Target, a cupin domain-containing protein: MPRNVDRSLTGRIGRVTGRVGPGTIGEVMLPFRGGTSAFHAHPFDKTSIFAVGDEVLVIYYEPPQTVYVDELPDVLRHEPTEPRR

Starting antibody Fv, numbered sequentially along each chain: VH: EVQLLESGGGLVQPGGSLRLSCAASGFTFDHYIDSWVRQAPGKGLEWVSSIWDSNGNTYYADSVKGRFTISRDNSKNTLYLQMNSLRAEDTAVYYCARELFSDISPDYYDVVWGQGTTVTVSS VL: QAVLTQPASLSASPGASASLTCTLRSGLNIGFHSIYWYQQKPGSPPQYLLRYKSDSNKQQGSGVPSRFSGSKDASANAGILLISGLQSEDEADYYCMISQRGIDVFGGGTKLTVL

Backbone model:
């Protein structure tokens, strides 16, 4: 079984810096080892799309630099989301 | 329209090997995810394996991990499933499926299925 | 124990509605999952119907009539496929599916009979 002292990234909130969605390798910025690092990001449910600037919840951390993300519950959001277009 | 056609099924003894093929034809989409899904006689659907187009990541059901290998030859637009160490419980119709995505129409999503190829593992 | 549980069978009358449930195992949260629905008629491959995550994140398969729709019952931790205006050709097996970090899992399927 793999070992990683940073496996606690699950449950953290990150900011999308590269579109997350099907067919792409997205990017999310997260606090990591005392700094902020970029992580490759995939949608946890395979098909959800997150735009640059969205905040997302880390559902699963796959070491060393990959996370699976999903939308924040409404109670954790700082600002209302825009209507879908 | 995207069409999928499986081949390579047949009768094989336990411990044997088969390679399934799935030839894709028709309209080309920007992105797709290819999967193998099987159905044992009289039973439900069981996902077997997927390969994602973004970086070639492969995923396997626990029941086949270490025995089956999914791969894709993009130059031939063909998906493969190499099946080794076959067991009686691998007997099923094997379907390939392609999930289709569009950069131009981000709301677009569809799944296309092949007709299936039958694998029988029997002494 | 099963990741997804579907009732084995369901019957409904022509013209009525059928509500097919797909319940996630305790420990999983329906809110994080897109629920995919497939129809399979005897002797045929499955066909994709629709995907539902929320009213703002859903998609209908090509050519699938609008009388098929998806929803969720959060209190039951379940996805729901609603088929309204039932027709005899809706008699089929129906499977739900979820995906988690690239791993797909199907439910056991529900046989819908239209009487």
């Amino acid at each position: 079984m793999p070992r990683n002292v940073d496996r606690s990234l699950t449950g953290r909130i990150g900011r999308v810096t590269g579109r997350v969605g099907p067919g792409t390798i997205g990017e999310v910025m997260l606090p990591f080892r005392g700094g902020t690092s970029a992580f490759h990001a995939h949608p946890f449910d395979k098909t959800s799309i997150f735009a640059v600037g969205d905040e997302v919840l880390v559902i699963y951390y796959e070491p060393p630099q990959t996370v699976y993300v999903d939308e924040l519950p409404d109670v954790l959001r700082h600002e209302p989301t825009e209507p879908r277009r | 329209e995207v069409q999928l056609l499986e081949s390579g099924g047949g009768l094989v003894q336990p411990g044997g090997s088969l390679r399934l093929s799935c030839a894709a034809s028709g309209f080309t989409f920007d992105h797709y995810i290819d999967s193998w899904v099987r159905q044992a006689p009289g039973k439900g659907l069981e996902w077997v394996s997927s390969i994602w187009d973004s970086n070639g990541n492969t995923y396997y059901a626990d029941s086949v991990k270490g025995r089956f290998t999914i791969s894709r030859d993009n130059s031939k637009n063909t998906l493969y499933l190499q099946m080794n160490s076959l067991r009686a419980e691998d007997t099923a119709v094997y379907y390939c499926a392609r999930e289709l995505f569009s950069d131009i129409s981000p709301d677009y999503y569809d799944v296309v299925w092949g007709q299936g190829t039958t694998v029988t593992v029997s002494s | 124990q099963a990741v997804l549980t579907q009732p084995a069978s369901l019957s409904a009358s022509p013209g009525a509605s059928a509500s097919l449930t797909c319940t996630l195992r305790s420990g999983l949260n329906i809110g994080f999952h897109s629920i995919y629905w497939y129809q399979q008629k005897p002797g045929s491959p499955p066909q994709y119907l629709l995907r539902y995550k929320s009213d703002s994140n859903k998609q209908q398969g090509s050519g699938v009539p609008s009388r098929f729709s998806g929803s969720k019952d959060a209190s039951a931790n379940a996805g729901i496929l609603l088929i309204s205006g039932l027709q005899s050709e809706d008699e089929a097996d129906y499977y739900c599916m979820i995906s988690q970090r690239g791993i797909d899992v199907f439910g056991g399927g529900t046989k819908l009979t239209v009487l």

The site comprised target loop residues P22, G23, F44 to I49, E71 and P73, and strand residues L57, I59, Y60, Y68 and D70. At the start, target K46 formed salt bridges with heavy-chain E99 and light-chain D104, while light-chain loops surrounded target F44 and D45. All structures and outcomes were computed, and none was confirmed by experiment.

## Trial 1

Light-chain S34D replaced a serine that hydrogen-bonded to target D45. The variant was a far poorer predicted binder than the start and could not be placed reliably. A carboxylate beside D45 probably caused repulsion.

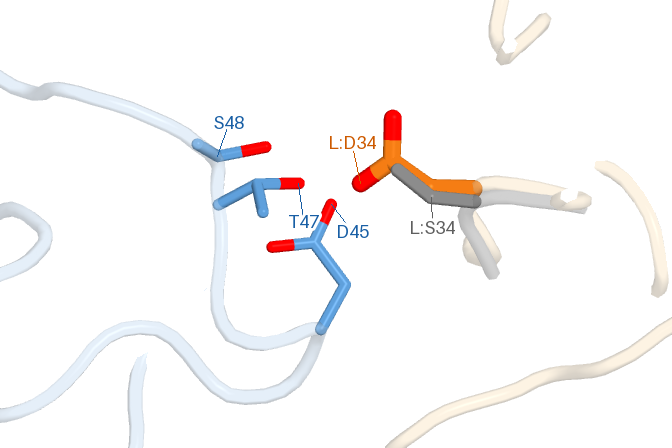
Light-chain S34D overlaid on the earlier pose, with the old side chain gray, the new orange, and target D45, T47 and S48 blue. Throughout, dashed lines are the polar contacts of just the one model drawn; a bond that most other predictions lack is treated as absent in the text.

## Trial 2

Heavy-chain H31N + Y108D accompanied light-chain I30V; only H31 had steadily touched the target, at G23. Predicted affinity decreased sharply, and no dependable pose emerged to show which edit was responsible.

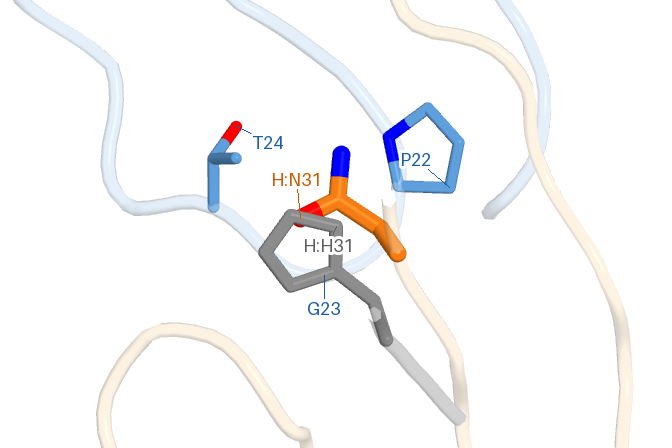
Heavy-chain H31N with target P22, G23 and T24.

## Trial 3

Heavy-chain S54H enlarged a CDR-H2 residue lying against target G23 and T24. It scored about level with the start and was not kept. Histidine made no lasting contact, perhaps offset by a new salt bridge between heavy-chain D103 and target R19.

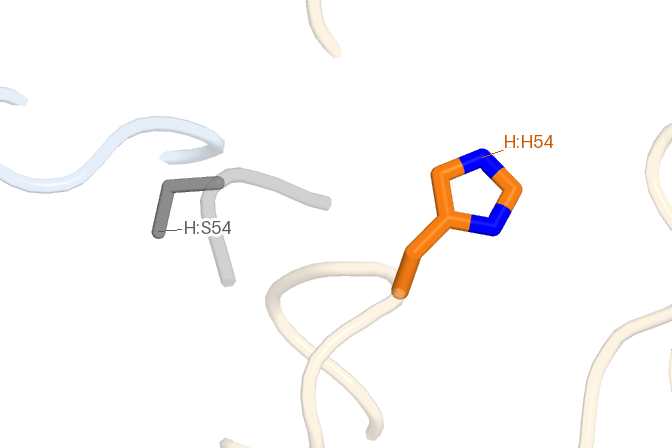
Heavy-chain S54H, with the old binder overlaid on the new pose.

## Trial 4

Heavy-chain I33L + I104T came with light-chain G102N. I33 had rested against target K46, while the others lacked steady contacts. The variant was a better predicted binder and became the running best.

L33 still met target K46, and N102 grazed it. Heavy-chain W52 shifted from target H42 to P22 and G23, and heavy-chain S54 hydrogen-bonded to the G23 backbone. A better fit to this loop may explain the gain, although this trial did not separate the edits.

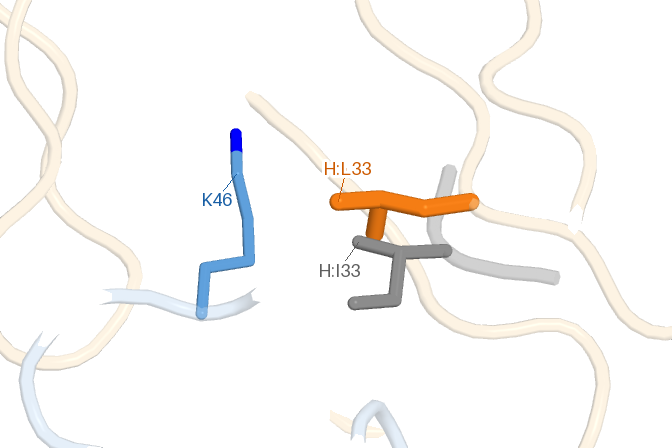
Heavy-chain I33L with target K46.

## Trial 5

Heavy-chain S54A + E99T joined light-chain K53L. S54 had bonded to the target G23 backbone, E99 had paired with target K46, and K53 with target D45 and D70. The calculation strongly disfavored the variant and left its placement uncertain. Lost charge pairing was a plausible cause.

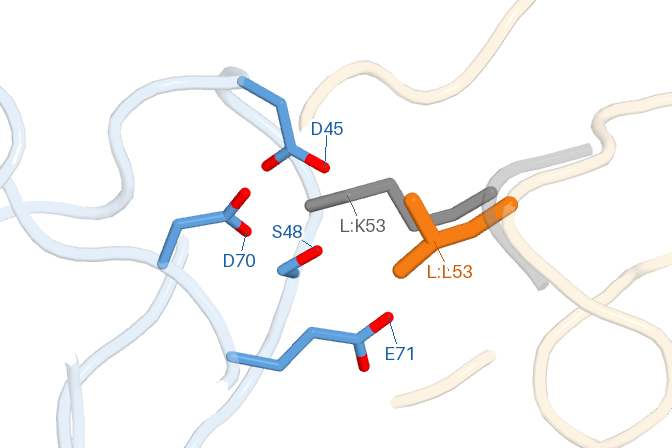
Light-chain K53L overlaid on the earlier pose, with target D45, S48, D70 and E71.

## Trial 6

Light-chain F32H + N102R changed a ring lying against target L57 and I59 and an asparagine grazing target K46. The variant scored below the running best. H32 contacted target F44 and I59 and hydrogen-bonded to D70, while R102 made only glancing contacts. The polar bond may not have repaid the lost hydrophobic contact with L57.

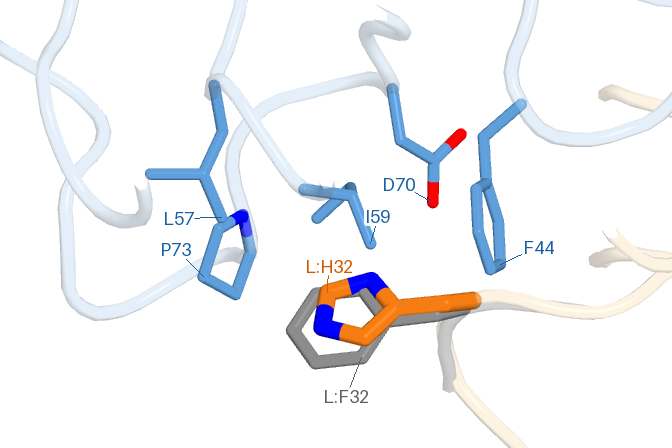
Light-chain F32H with target F44, L57, I59 and D70.

## Trial 7

Heavy-chain W52L accompanied light-chain S34N + S54R. W52 had covered target P22, G23 and K46; the serines had hydrogen-bonded to target D45 and E71, respectively. Predicted affinity decreased greatly. N34 bonded to target D45 and T47, and R54 paired with target E71, but L52 reached only G23. Losing the broad indole surface, or placing R54 near positively charged target R77, may have outweighed the additions.

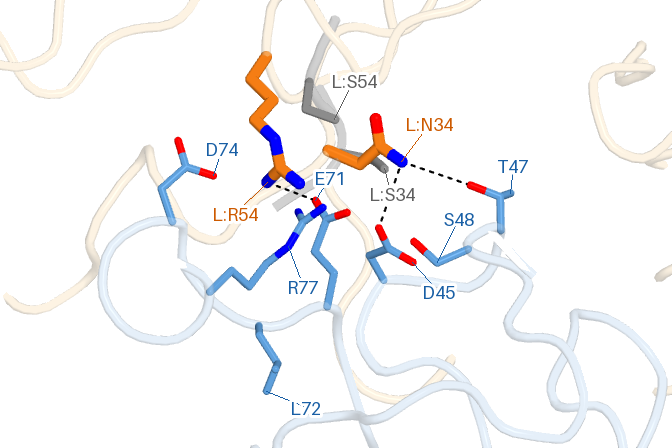
Light-chain S34N + S54R with target D45, T47, E71 and R77.

## Trial 8

Heavy-chain L33Y and light-chain S99G altered residues that both pressed against target K46. The pair scored far below the running best. Y33 retained that contact, whereas G99 merely brushed target F44 and D45. Added bulk on one side and lost support on the other may have spoiled the fit around the lysine.

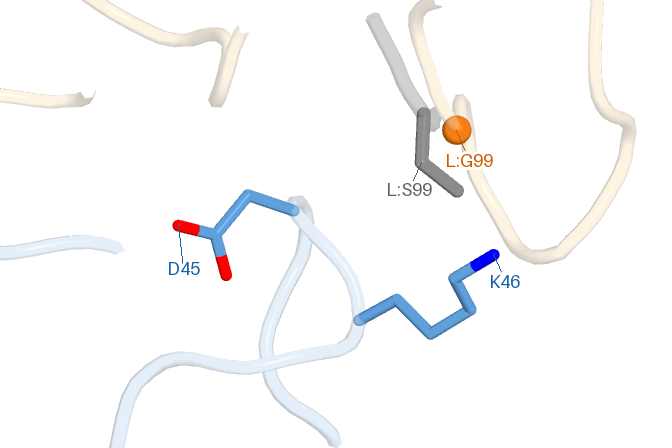
Light-chain S99G with target D45 and K46.

## Trial 9

In light-chain N57H + R101F, the asparagine had hydrogen-bonded to target S48. The arginine had lain against target F44, Y60 and Y68, its backbone bonded to that of F44. The edits were predicted to destabilize the complex substantially. H57 bonded to target E71 instead, and the phenylalanine kept the aromatic contacts without the backbone bond, a possible source of the loss.

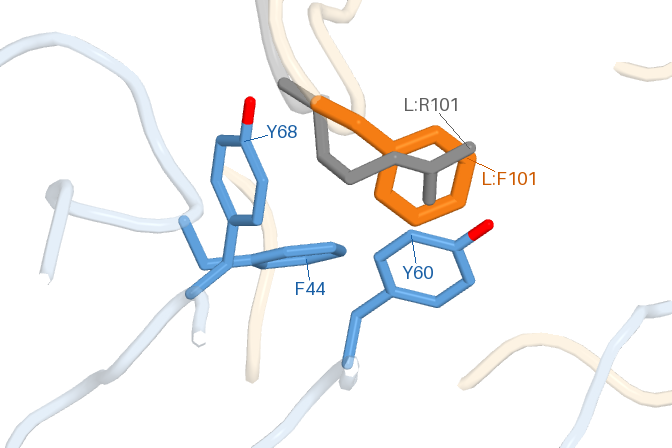
Light-chain R101F with target F44, Y60 and Y68.

## Trial 10

Light-chain H33D + S99R replaced residues touching target F44 and K46, respectively. The result was a much poorer predicted binder with no reliable pose. Arginine may have crowded and repelled K46, and aspartate may have been ill suited to the nonpolar F44 ring.

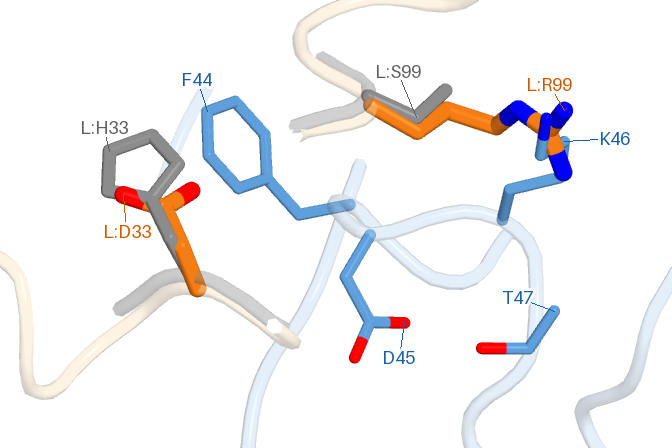
Light-chain H33D + S99R overlaid on the earlier pose, with target F44 to T47.

## Trial 11

Heavy-chain H31N + D110M came with the light-chain reversion N102G. H31 had bonded to the target P22 backbone, D110 had no steady contact, and N102 had grazed target K46. The variant was strongly disfavored and could not be positioned with confidence. H31N also appeared in trial 2, making it a suspect, though it was never tested alone.

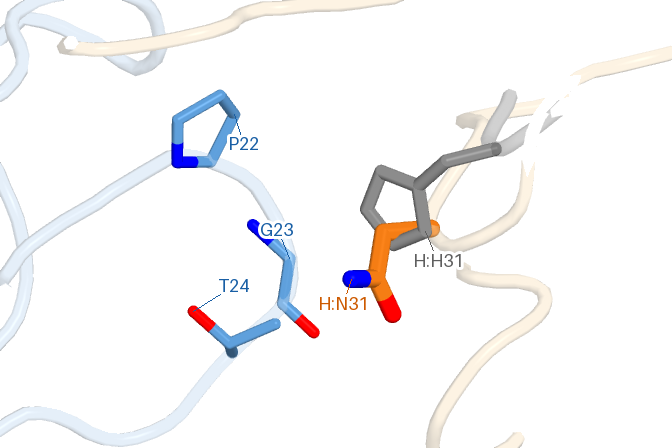
Heavy-chain H31N overlaid on the earlier pose, with target P22, G23 and T24.

## Trial 12

Heavy-chain F29S shrank a CDR-H1 residue with no steady target contact. Predicted affinity increased, and the edit joined those of trial 4 in the running best.

S29 also stayed off the target, but heavy-chain E99 now packed against target K46. Light-chain Y36 moved its hydrogen bond from the backbone to the side chain of target D45, which lost its salt bridge to light-chain K53. The benefit was presumably indirect, perhaps through a shift in the loops.

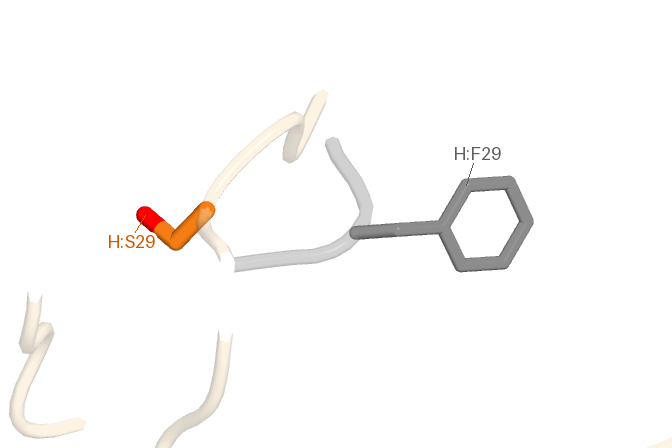
Heavy-chain F29S, with the old binder overlaid on the new pose.

## Trial 13

Heavy-chain S54G + Y108W accompanied light-chain Q100L. S54 had bonded to the target G23 backbone, Y108 lacked a steady partner, and Q100 had rested on target F44. The variant scored below the running best. Neither G54 nor W108 held a contact, and L100 only skimmed F44, suggesting a looser fit at both target loops.

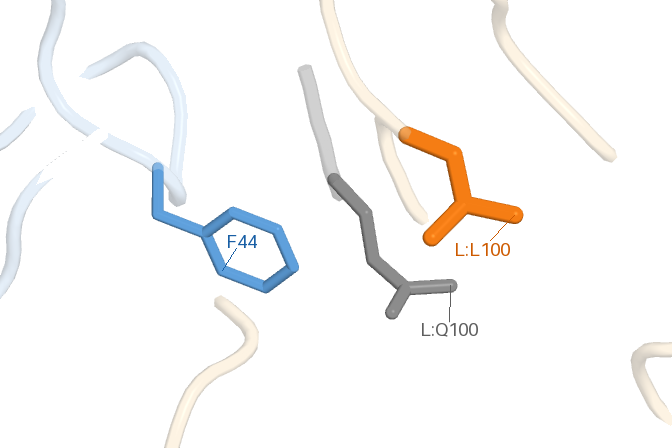
Light-chain Q100L with target F44.

## Trial 14

Heavy-chain D107N, at a position without steady contact, joined light-chain H33N, where histidine had lain against target F44. The calculation favored the pair, and both entered the running best.

N107 remained off the target and N33 scarcely reached F44, but light-chain F32 now met that ring. Heavy-chain H31 settled against target P22, and heavy-chain N55 bonded to the target G23 backbone. The smaller N33 may have made room for F32, although removing the D107 charge could also have contributed.

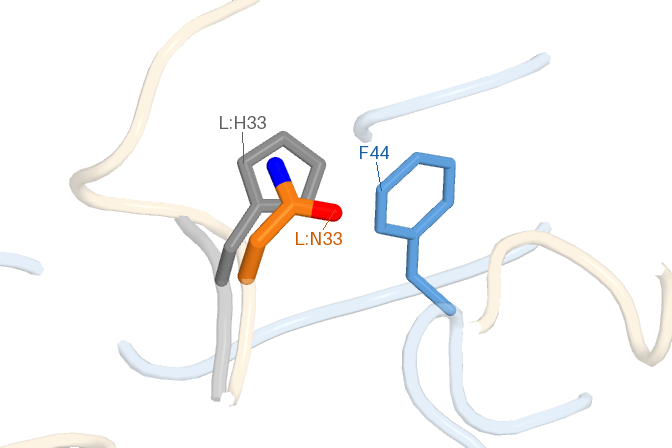
Light-chain H33N with target F44.

## Trial 15

Heavy-chain P106W replaced a CDR-H3 proline that brushed target I49. Predicted affinity was essentially unchanged, and proline was retained. Tryptophan lay against target I49 and R84; the contacts did not explain why this brought no gain.

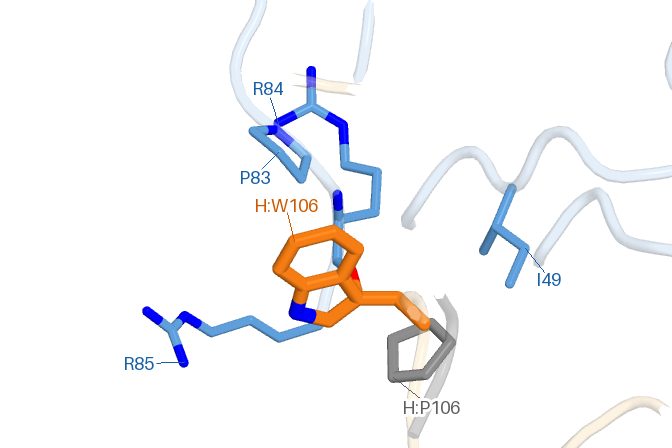
Heavy-chain P106W with target I49 and R84.

## Trial 16

Heavy-chain L33I restored the starting residue where leucine now only grazed target K46. It scored far below the running best. Isoleucine contacted K46 more fully, but heavy-chain H31 and W52 lost target P22, and W52 returned to target H42. This isolated reversal suggested that leucine mattered in trial 4, perhaps because β-branched isoleucine positioned its neighbors less favorably.

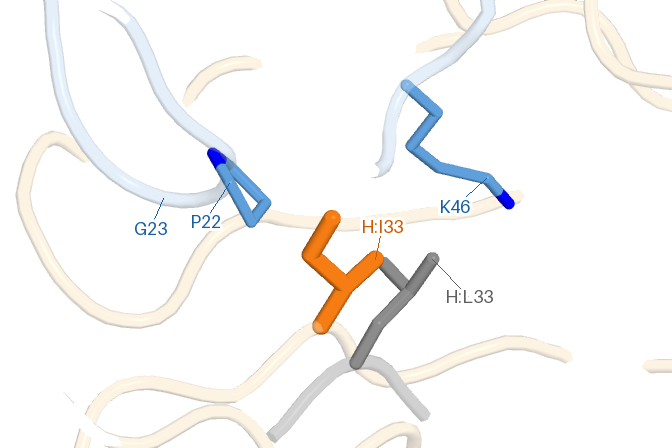
Heavy-chain L33I with target P22, G23 and K46.

## Trial 17

Heavy-chain S54P + Y109H came with light-chain N57R. S54 had bonded to the target G23 backbone, Y109 had contacted target T47, and N57 had brushed target E71. Predicted affinity decreased steeply. R57 paired with E71 and bonded to target S48, but P54 only grazed G23, H109 left T47, and heavy-chain H31 lost target P22. These losses probably outweighed the new salt bridge.

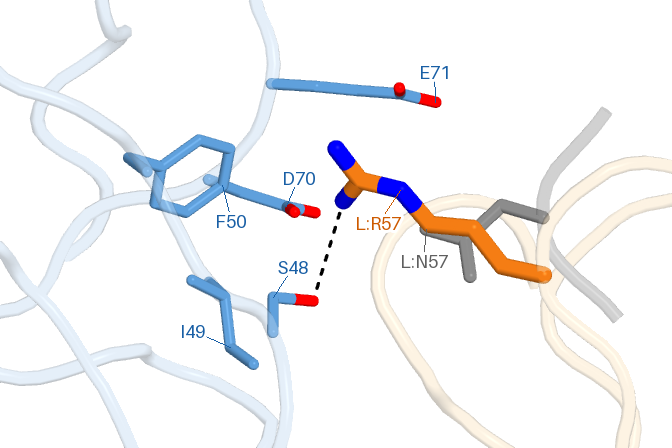
Light-chain N57R with target S48, D70 and E71.

## Resulting design and site preferences

The overall best came from trial 14 and carried heavy-chain F29S + I33L + I104T + D107N and light-chain H33N + G102N. It was a far better predicted binder than the start, with a confidently modelled interface.

Final sequence: VH: EVQLLESGGGLVQPGGSLRLSCAASGFTSDHYLDSWVRQAPGKGLEWVSSIWDSNGNTYYADSVKGRFTISRDNSKNTLYLQMNSLRAEDTAVYYCARELFSDTSPNYYDVVWGQGTTVTVSS VL: QAVLTQPASLSASPGASASLTCTLRSGLNIGFNSIYWYQQKPGSPPQYLLRYKSDSNKQQGSGVPSRFSGSKDASANAGILLISGLQSEDEADYYCMISQRNIDVFGGGTKLTVL

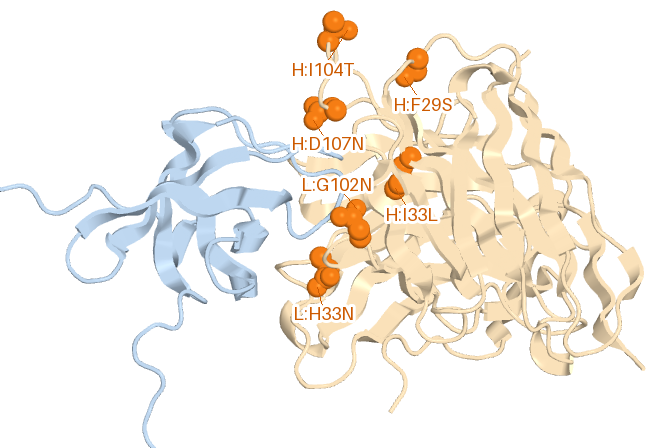
The final complex, with the target pale blue, the binder pale orange and the changed side chains as orange spheres.

The predictions favored complementary charges: acidic heavy-chain E99 and light-chain D104 at target K46, and basic light-chain K53 at target D70 and E71. Neutral hydroxyls at light-chain S34 and Y36 suited target D45, and small light-chain S99 fitted beside K46. Light-chain F32, Q100 and R101 covered the hydrophobic patch around target F44, with R101 adding a backbone bond. Aromatic heavy-chain W52, F101 and Y109 covered target P22, G23 and T47, while polar heavy-chain H31, S54 and N55 bonded to the P22–G23 backbone.

Behind these contacts, the predictions favored leucine at heavy-chain 33 and serine at heavy-chain 29, although neither touched the target much. They disfavored an acid facing target D45, isoleucine at heavy-chain 33, and combinations that crowded target K46, removed charge partners or gave up aromatic contacts and backbone bonds. Added peripheral contacts alone brought no predicted advantage.